# Mutating a minibinder against a phosphotransferase EIIA protein

The target is EIIA 2 of the phosphoenolpyruvate-dependent sugar phosphotransferase system from Fusobacteriaceae.

Target sequence: MIRKILKEDNIHLNIESKNKEDIINILANSLEKTGDLVNKNIFIEDIFKRESQGITGLESGLAIPHGKSMGVKNTSLAVARLKHPIEWETLDGDPVDLIVLFAVTLEDKNDTHIKILSKVAGNLAEDENVKFLKEVQDKNEIIKILGKEW

Starting minibinder sequence: GVEQILKDGEEAIKRSPDANKPLFILYFLLQQYVPDKEADELAKKLLEKAKELGKKTSKFEKIAEDSIKKRAEKQ

Modelled complex:
């Protein structure tokens, strides 16, 4: 189920990034390379439009930048785990080192996508899952944790 | 549809003593699938339920209020 929206090629472990703009560009490039974007620039613009409307940083170093956009071809996820935390507006005031980017098509009415994203969201709300996402060394474990049924 | 988001969100709220994270993530998902005004109304109902259950909600309340205010200023 989750593999319909999260490809291994869109999971980036132990990478360097300077700031929010840099990591969003890295992940958007990733989604473009996997064929999941129609227009990368439109997608990036829509992500930053959303960033201007409110925070996307949660707690425990997690950020969930997101946007529905005409630039998205396939509703998909991209994941980055950073070597060093970067500045982000968060619920707890701490910087982030785990980014889960949600790319949603403008009119996504697919019930399977909704079910998958709902489960992913619930898994990200659990502190223990976020802890494991920051510790595992295998992209398949990232997929397993994010796609866990509950 | 949207009913799945609400069902899963409600369950996540019940499982946690702190509802701020599930409420924030639920609100984010609602914004992807319904108009902003409808997302605000649905999130408010779940917030009230979380408060009735005695969950911590104050961080989400502040963030949601700021977000709603910012959208109103752009109209």
């Amino acid at each position: 189920m989750i593999r319909k929206i999260l490809k291994e090629d869109n999971i980036h472990l132990n990478i360097e990034s300077k700031n929010k703009e840099d990591i969003i560009n890295i992940l958007a490039n990733s989604l473009e390379k996997t064929g999941d974007l129609v227009n990368k620039n439109i997608f990036i613009e829509d992500i930053f439009k959303r960033e201007s409307q409110g925070i996307t940083g949660l707690e425990s170093g997690l950020a969930i930048p997101h946007g529905k956009s005409m630039g998205v071809k396939n509703t998909s996820l991209a994941v980055a785990r950073l070597k060093h935390p970067i500045e982000w507006e968060t619920l707890d005031g701490d910087p982030v080192d785990l980014i889960v980017l949600f790319a949603v098509t403008l009119e996504d009415k697919n019930d399977t996508h909704i079910k998958i994203l709902s489960k992913v969201a619930g898994n990200l709300a659990e502190d223990e899952n976020v802890k494991f996402l920051k510790e595992v060394q295998d992209k398949n474990e990232i997929i397993k944790i994010l796609g866990k049924e509950w | 549809g949207v009913e799945q988001i609400l069902k899963d969100g409600e369950e996540a709220i019940k499982r946690s003593p702190d509802a701020n994270k599930p409420l924030f993530i639920l609100y984010f998902l609602l914004q992807q699938y319904v108009p902003d005004k409808e997302a605000d109304e649905l999130a408010k109902k779940l917030l009230e339920k979380a408060k009735e259950l005695g969950k911590k909600t104050s961080k989400f309340e502040k963030i949601a209020e700021d977000s709603i205010k910012k959208r109103a200023e752009k109209q």

Every structure and binding change here is a computational prediction rather than a measurement.

## Round 1: G1M/F28L

The starting design is the first reference. Binder G1 makes a backbone hydrogen bond to target D111, while binder F28, in helix 2, rests on target I64, H66 and F102. What is the expected effect of G1M/F28L on binding?

Result: Essentially none is expected, and the reference stays. M1 only grazes target D111 and I114, and L28 keeps just H66. Binder K21 and I25 pick up target L58 and I64, respectively, which may offset the losses.

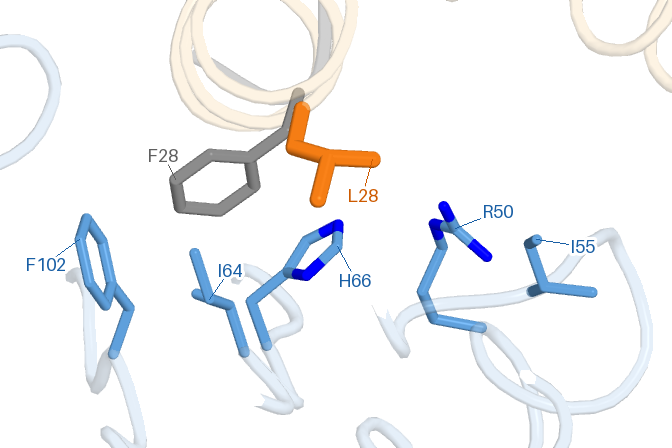
F28L near target I64, H66 and F102, with the old side chain gray, the new one orange and target residues blue. Here and below, any dashes link polar atoms that lie close in one sampled model; the text goes by what most predictions agree on, which may be fewer bonds.

## Round 2: Q32L

Binder Q32, in helix 2, hydrogen-bonds to the backbone of target K68 and touches V104. Is Q32L neutral for binding?

Result: No, it is predicted to be beneficial, and this variant becomes the reference. L32 gives up the hydrogen bond but nestles against target H66, G67, K68, F102 and V104. This partly hydrophobic patch probably suits a nonpolar side chain better than an amide, which is costly to remove from water.

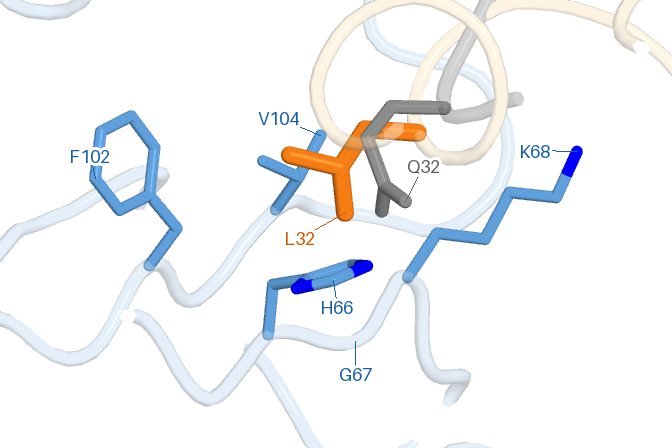
Q32L among target H66, G67, K68, F102 and V104.

## Round 3: R15P

Binder R15, in helix 1, lies against target W150. Is R15P an improvement or a regression?

Result: Neither; predicted binding is on par with the reference, which is kept. P15 leaves target W150 and only brushes E126, while binder R71 gains target Q53. The arginine's contact seems dispensable.

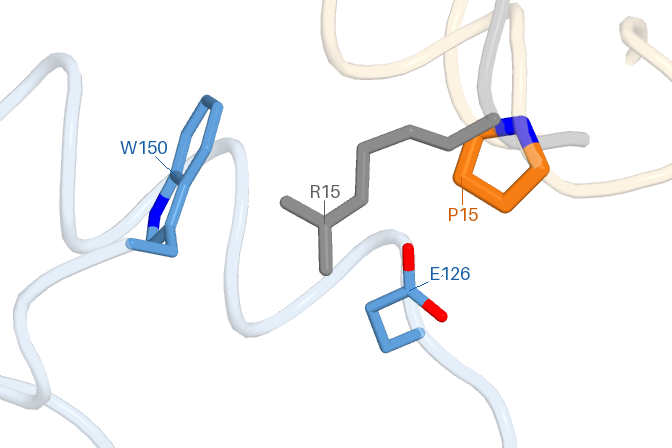
R15P beside target E126 and W150.

## Round 4: L32G

Binder L32 sits against target H66, G67, K68, F102 and V104. If a variant must bind at least as well as the reference, does L32G clear that bar?

Result: No, it is predicted to fall far short, so L32 stays. G32 has only faint contact with target K68 and V104, and binder Y33 loses its hydrogen bond to target D108. Removing the side chain likely leaves the patch unfilled, and glycine may also loosen the helix.

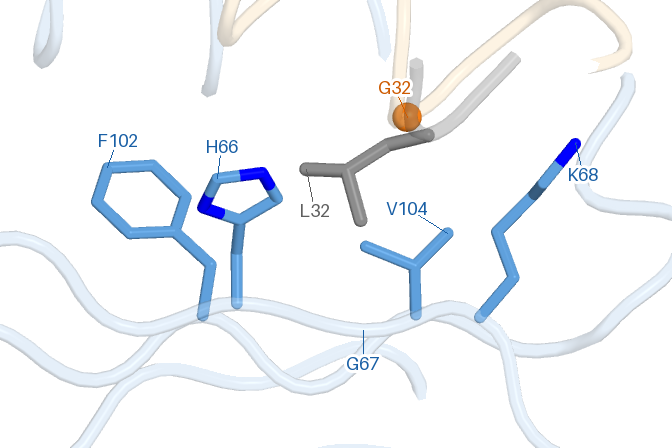
L32G with target H66, G67, K68, F102 and V104.

## Round 5: L26F

Binder L26, in helix 2, has no consistent contact with the target. Is binding increased, decreased or unchanged by L26F?

Result: Predicted binding is greatly increased, and this variant becomes the reference. F26 lies across target S118, A121 and G122, although binder D8 loses its salt bridge to target K119. The small residues under the ring probably leave a shallow surface on the target helix that phenylalanine can cover and the shorter leucine cannot.

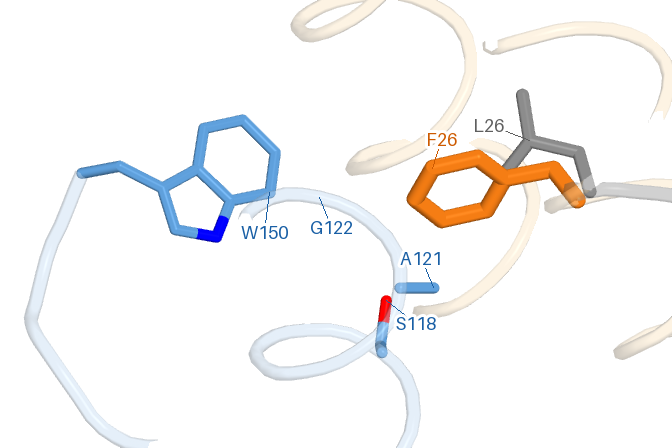
L26F facing target S118, A121 and G122.

## Round 6: D36S

Binder D36, in helix 3, just grazes target Q53. Is D36S bad news for binding?

Result: No, the prediction is neither good nor bad, and the reference stands. S36 makes no lasting contact, and binder Q31 and V34 lose backbone hydrogen bonds to target K68 at no evident cost.

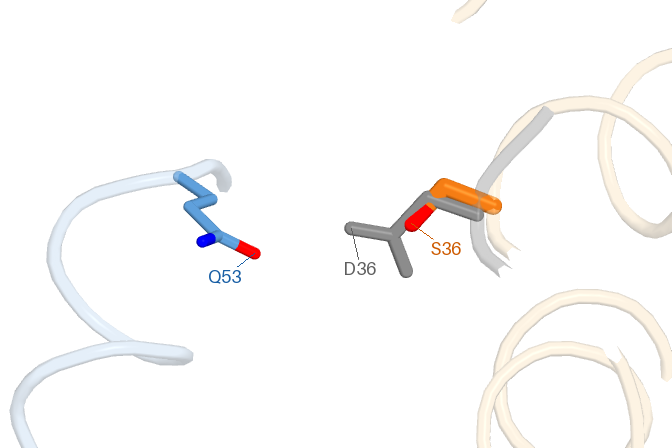
D36S near target Q53.

## Round 7: F26Q

Binder F26 covers target S118, A121 and G122. What effect is F26Q expected to have?

Result: It is expected to diminish binding, so F26 is retained. Q26 only skims the same residues. Salt bridges form from binder D8 to target K119 and from binder R15 to target E126, but apparently cannot replace a broad nonpolar ring against the helix.

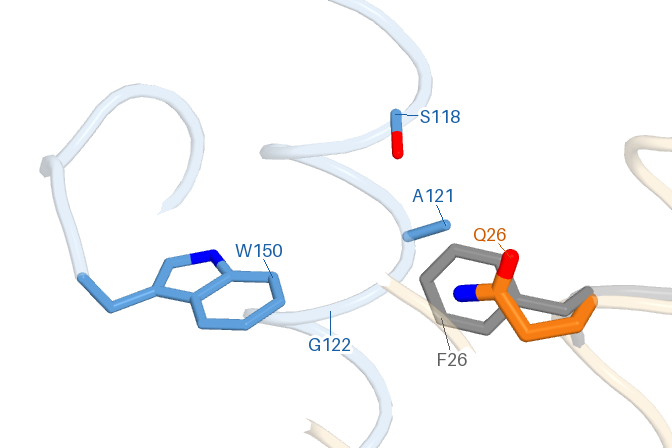
F26Q opposite target S118, A121 and G122.

## Round 8: A12M

Binder A12, in helix 1, touches target W150. Is A12M a neutral mutation?

Result: Yes, it is predicted to be neutral and is not carried forward. M12 keeps target W150 and reaches G122 and E126, while binder K21 loses target L58. The added packing may be too peripheral to matter.

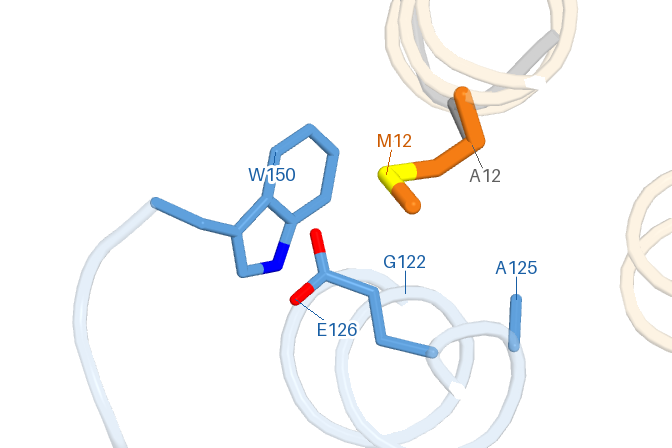
A12M with target G122, E126 and W150.

## Round 9: I5L

Binder I5, in helix 1, leans on target I114. Does I5L improve on the reference or fall behind it?

Result: Neither; modelled binding is on par, and I5 stays. L5 keeps target I114 and adds S118. The two side chains share a size and a hydrophobic character, so they probably do the same job.

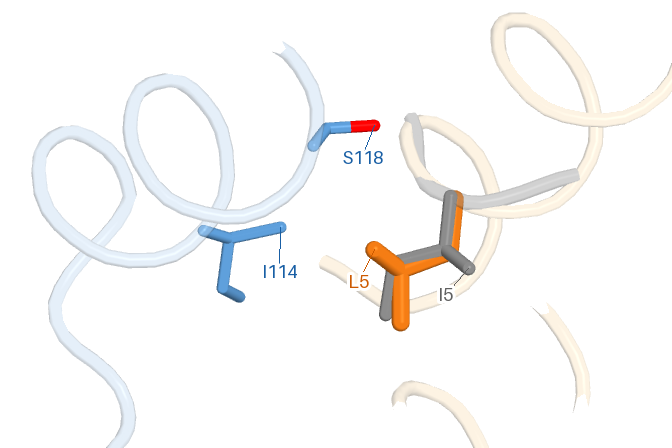
I5L beside target I114 and S118.

## Round 10: K70F

Binder K70, in helix 4, lightly brushes target S52 and Q53. Is the K70F variant at least as good as the reference?

Result: Yes, it is predicted to match the reference, though it does not replace it. F70 settles against target Q53, a polar neighbor that likely offers a ring little hydrophobic surface to bury.

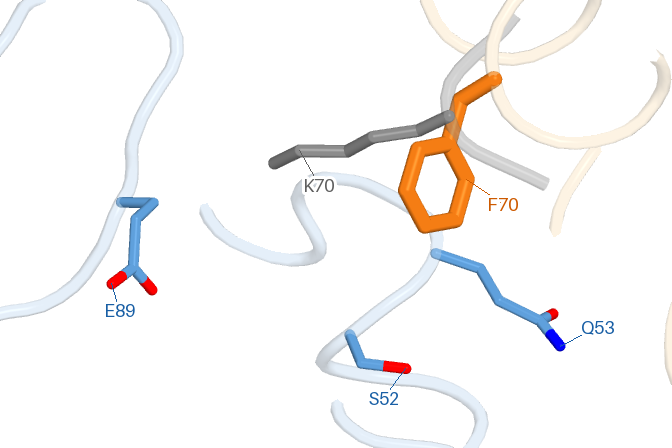
K70F near target S52 and Q53.

## Round 11: I63M

Binder I63, in helix 4, contacts target I55. Does I63M increase binding, decrease it or leave it unchanged?

Result: Computed binding is unchanged, and so is the reference. M63 also rests on target I55, suggesting that either nonpolar shape serves here.

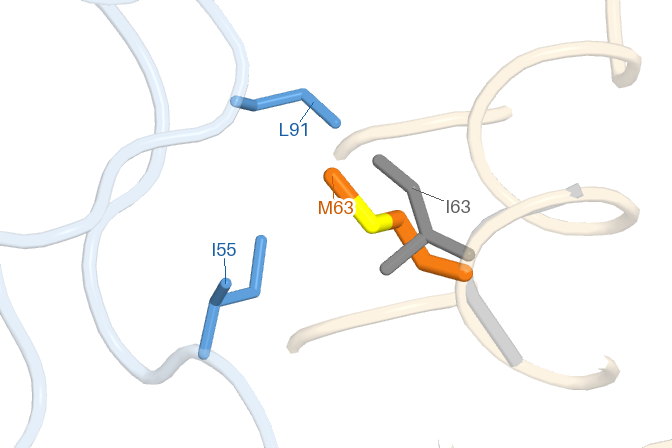
I63M with target I55 and L91.

## Round 12: R15K

Binder R15 lies along target W150 and hydrogen-bonds to its backbone. Is R15K bad news?

Result: No, it is neither good nor bad for predicted binding, and R15 remains. K15 keeps the packing but loses the hydrogen bond. As with proline, the outcome suggests that little depends on arginine here.

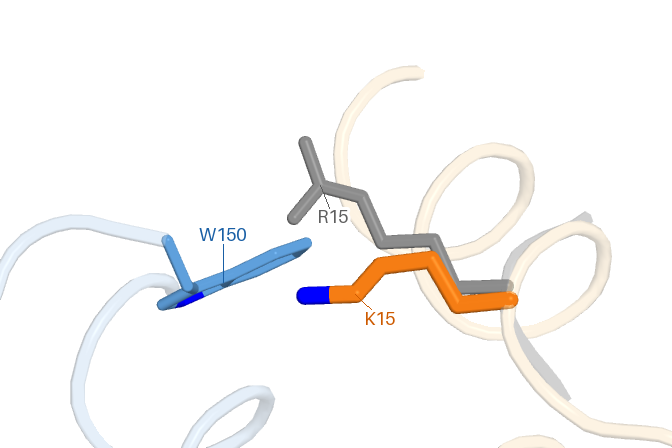
R15K beside target W150.

## Round 13: K59R

Binder K59, in helix 4, forms a salt bridge with target E59. What should K59R do to binding?

Result: It is expected to have no appreciable effect, so the reference holds. R59 forms the same salt bridge, and the conserved positive charge plausibly explains the tie.

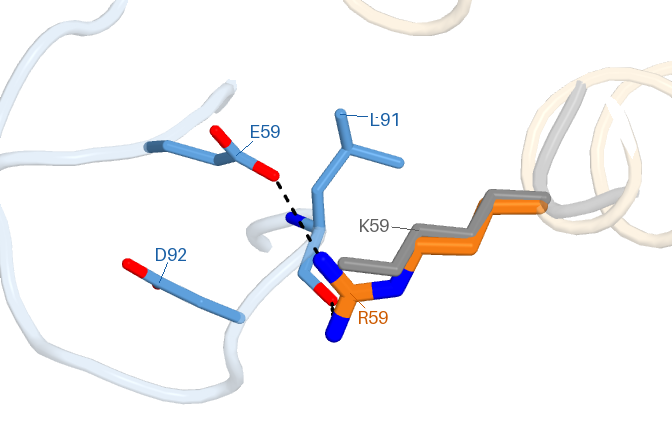
K59R near target E59, L91 and D92.

## Round 14: Y33V

Binder Y33, in helix 2, contacts target V104, D108, I114 and L117, and hydrogen-bonds to D108. Is Y33V neutral as far as binding goes?

Result: Yes, it is neutral in the prediction, and Y33 is kept. V33 has no persistent contact with the target. The contacts do not explain why so large a loss is tolerated.

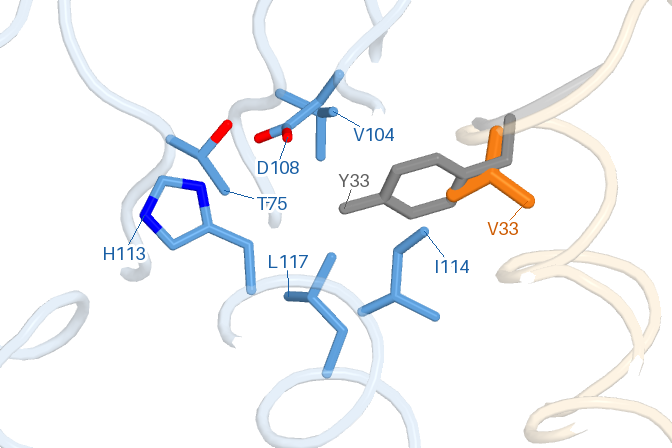
Y33V among target V104, D108, I114 and L117.

## Round 15: Q4E

Binder Q4, in helix 1, sits against target I114 and K115. Is Q4E a step forward or back?

Result: Neither; it is predicted to perform on par and is set aside. E4 keeps only target K115, while binder D8 regains its salt bridge to target K119. The new charge forms no salt bridge of its own, which may be why it adds nothing.

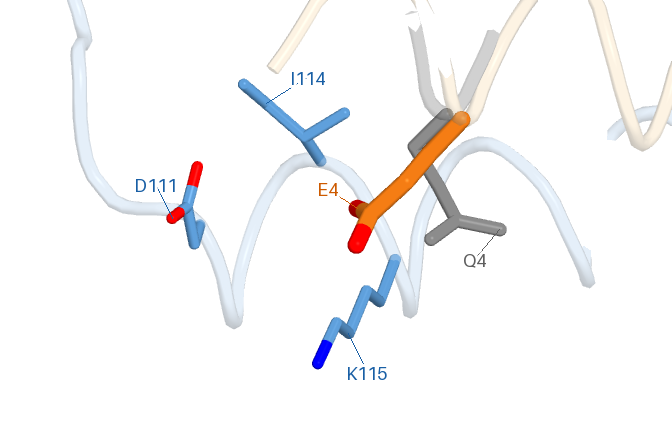
Q4E beside target I114 and K115.

## Round 16: Q4V/F28Y

Binder Q4 touches target I114 and K115, and binder F28 lies on target T56, L58, I64 and H66. Does Q4V/F28Y reach the bar set by the reference?

Result: Yes, it matches it in predicted binding, and neither mutation is adopted. V4 retains target K115. Y28 keeps the ring's contacts and adds a hydrogen bond to the backbone of target I55, while binder F24 loses touch with I55. Gains and losses may cancel.

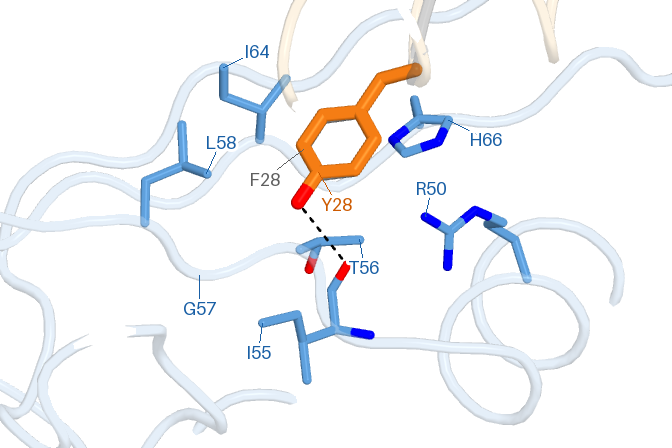
F28Y with target I55, T56, L58, I64 and H66.

## Round 17: D36T

Binder D36 has only a glancing contact with target Q53. With D36T, is binding increased, decreased or unchanged?

Result: It is predicted to be unchanged, and D36 stays. Like serine, threonine finds no stable partner on the target, so this side chain probably lies outside the useful interface.

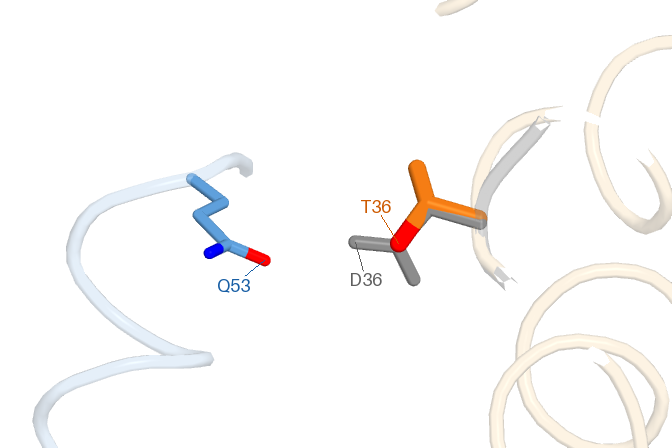
D36T near target Q53.

## Round 18: K21E

Binder K21, in helix 2, touches target L58 and A125 and forms a salt bridge with D127. Does K21E spell trouble for binding?

Result: No, it is predicted neither to help nor to hurt, and K21 is kept. E21 sits close to the like charges of target E59 and D127, yet rests against E59 and hydrogen-bonds to its backbone. These contacts may compensate for the repulsion and the lost salt bridge.

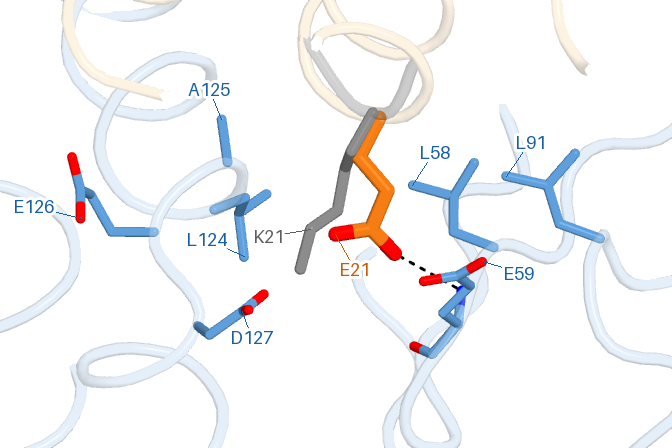
K21E among target L58, E59, A125 and D127.

## Round 19: F24A/K74Q

Binder F24, in helix 2, presses against target I55, L58 and L91. Binder K74, in helix 4, hydrogen-bonds to target S52. What is the expected effect of F24A/K74Q?

Result: It is expected to enhance binding, and this variant becomes the reference. A24 merely grazes target L58, while Q74 hydrogen-bonds to both target S52 and Q53. Binder I63 gains target L91, and binder F28 loses target I64. Removing the ring may let helix 4 settle better, or the amide may suit this polar edge; neither mutation is tested alone, so the credit cannot be assigned.

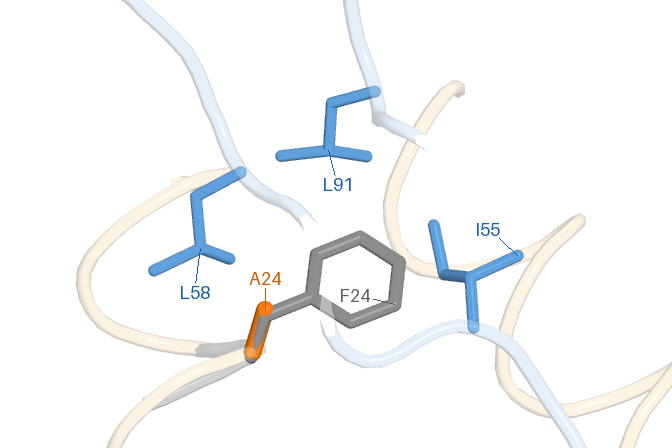
F24A facing target I55, L58 and L91.

## The best design and what the target wants

The best design carries F24A/L26F/Q32L/K74Q. It is predicted to bind far better than the start, with a confidently modelled interface.

Final sequence: GVEQILKDGEEAIKRSPDANKPLAIFYFLLQLYVPDKEADELAKKLLEKAKELGKKTSKFEKIAEDSIKKRAEQQ

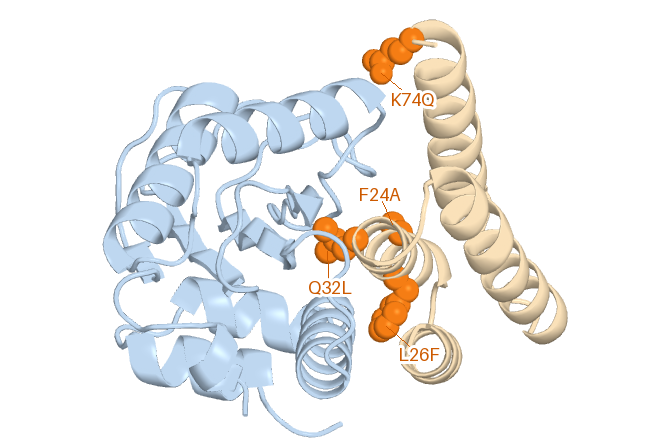
The final complex, with the target pale blue, the binder pale orange and side chains that differ from the start as orange spheres.

The predictions favor hydrophobic packing from binder helix 2, most clearly at two positions. Position 26 does best with an aromatic ring over target S118, A121 and G122, where phenylalanine outranks both leucine and glutamine. Position 32 does best with a nonpolar side chain such as leucine filling the patch of target H66, G67, K68, F102 and V104. Glutamine at either position is best avoided, as is, above all, glycine at 32. Binder I25 and L29 extend this hydrophobic face, though neither is varied.

The predictions also favor a small residue at binder position 24 paired with glutamine at 74, beside target S52 and Q53. Binder position 28 accepts leucine or tyrosine in the double mutants tried. The substitutions in helix 1 and at binder positions 21, 33, 36, 59, 63 and 70 make little predicted difference, even when they add or remove a hydrogen bond or salt bridge. Such contacts appear to be a poor trade for the packing at 26 and 32.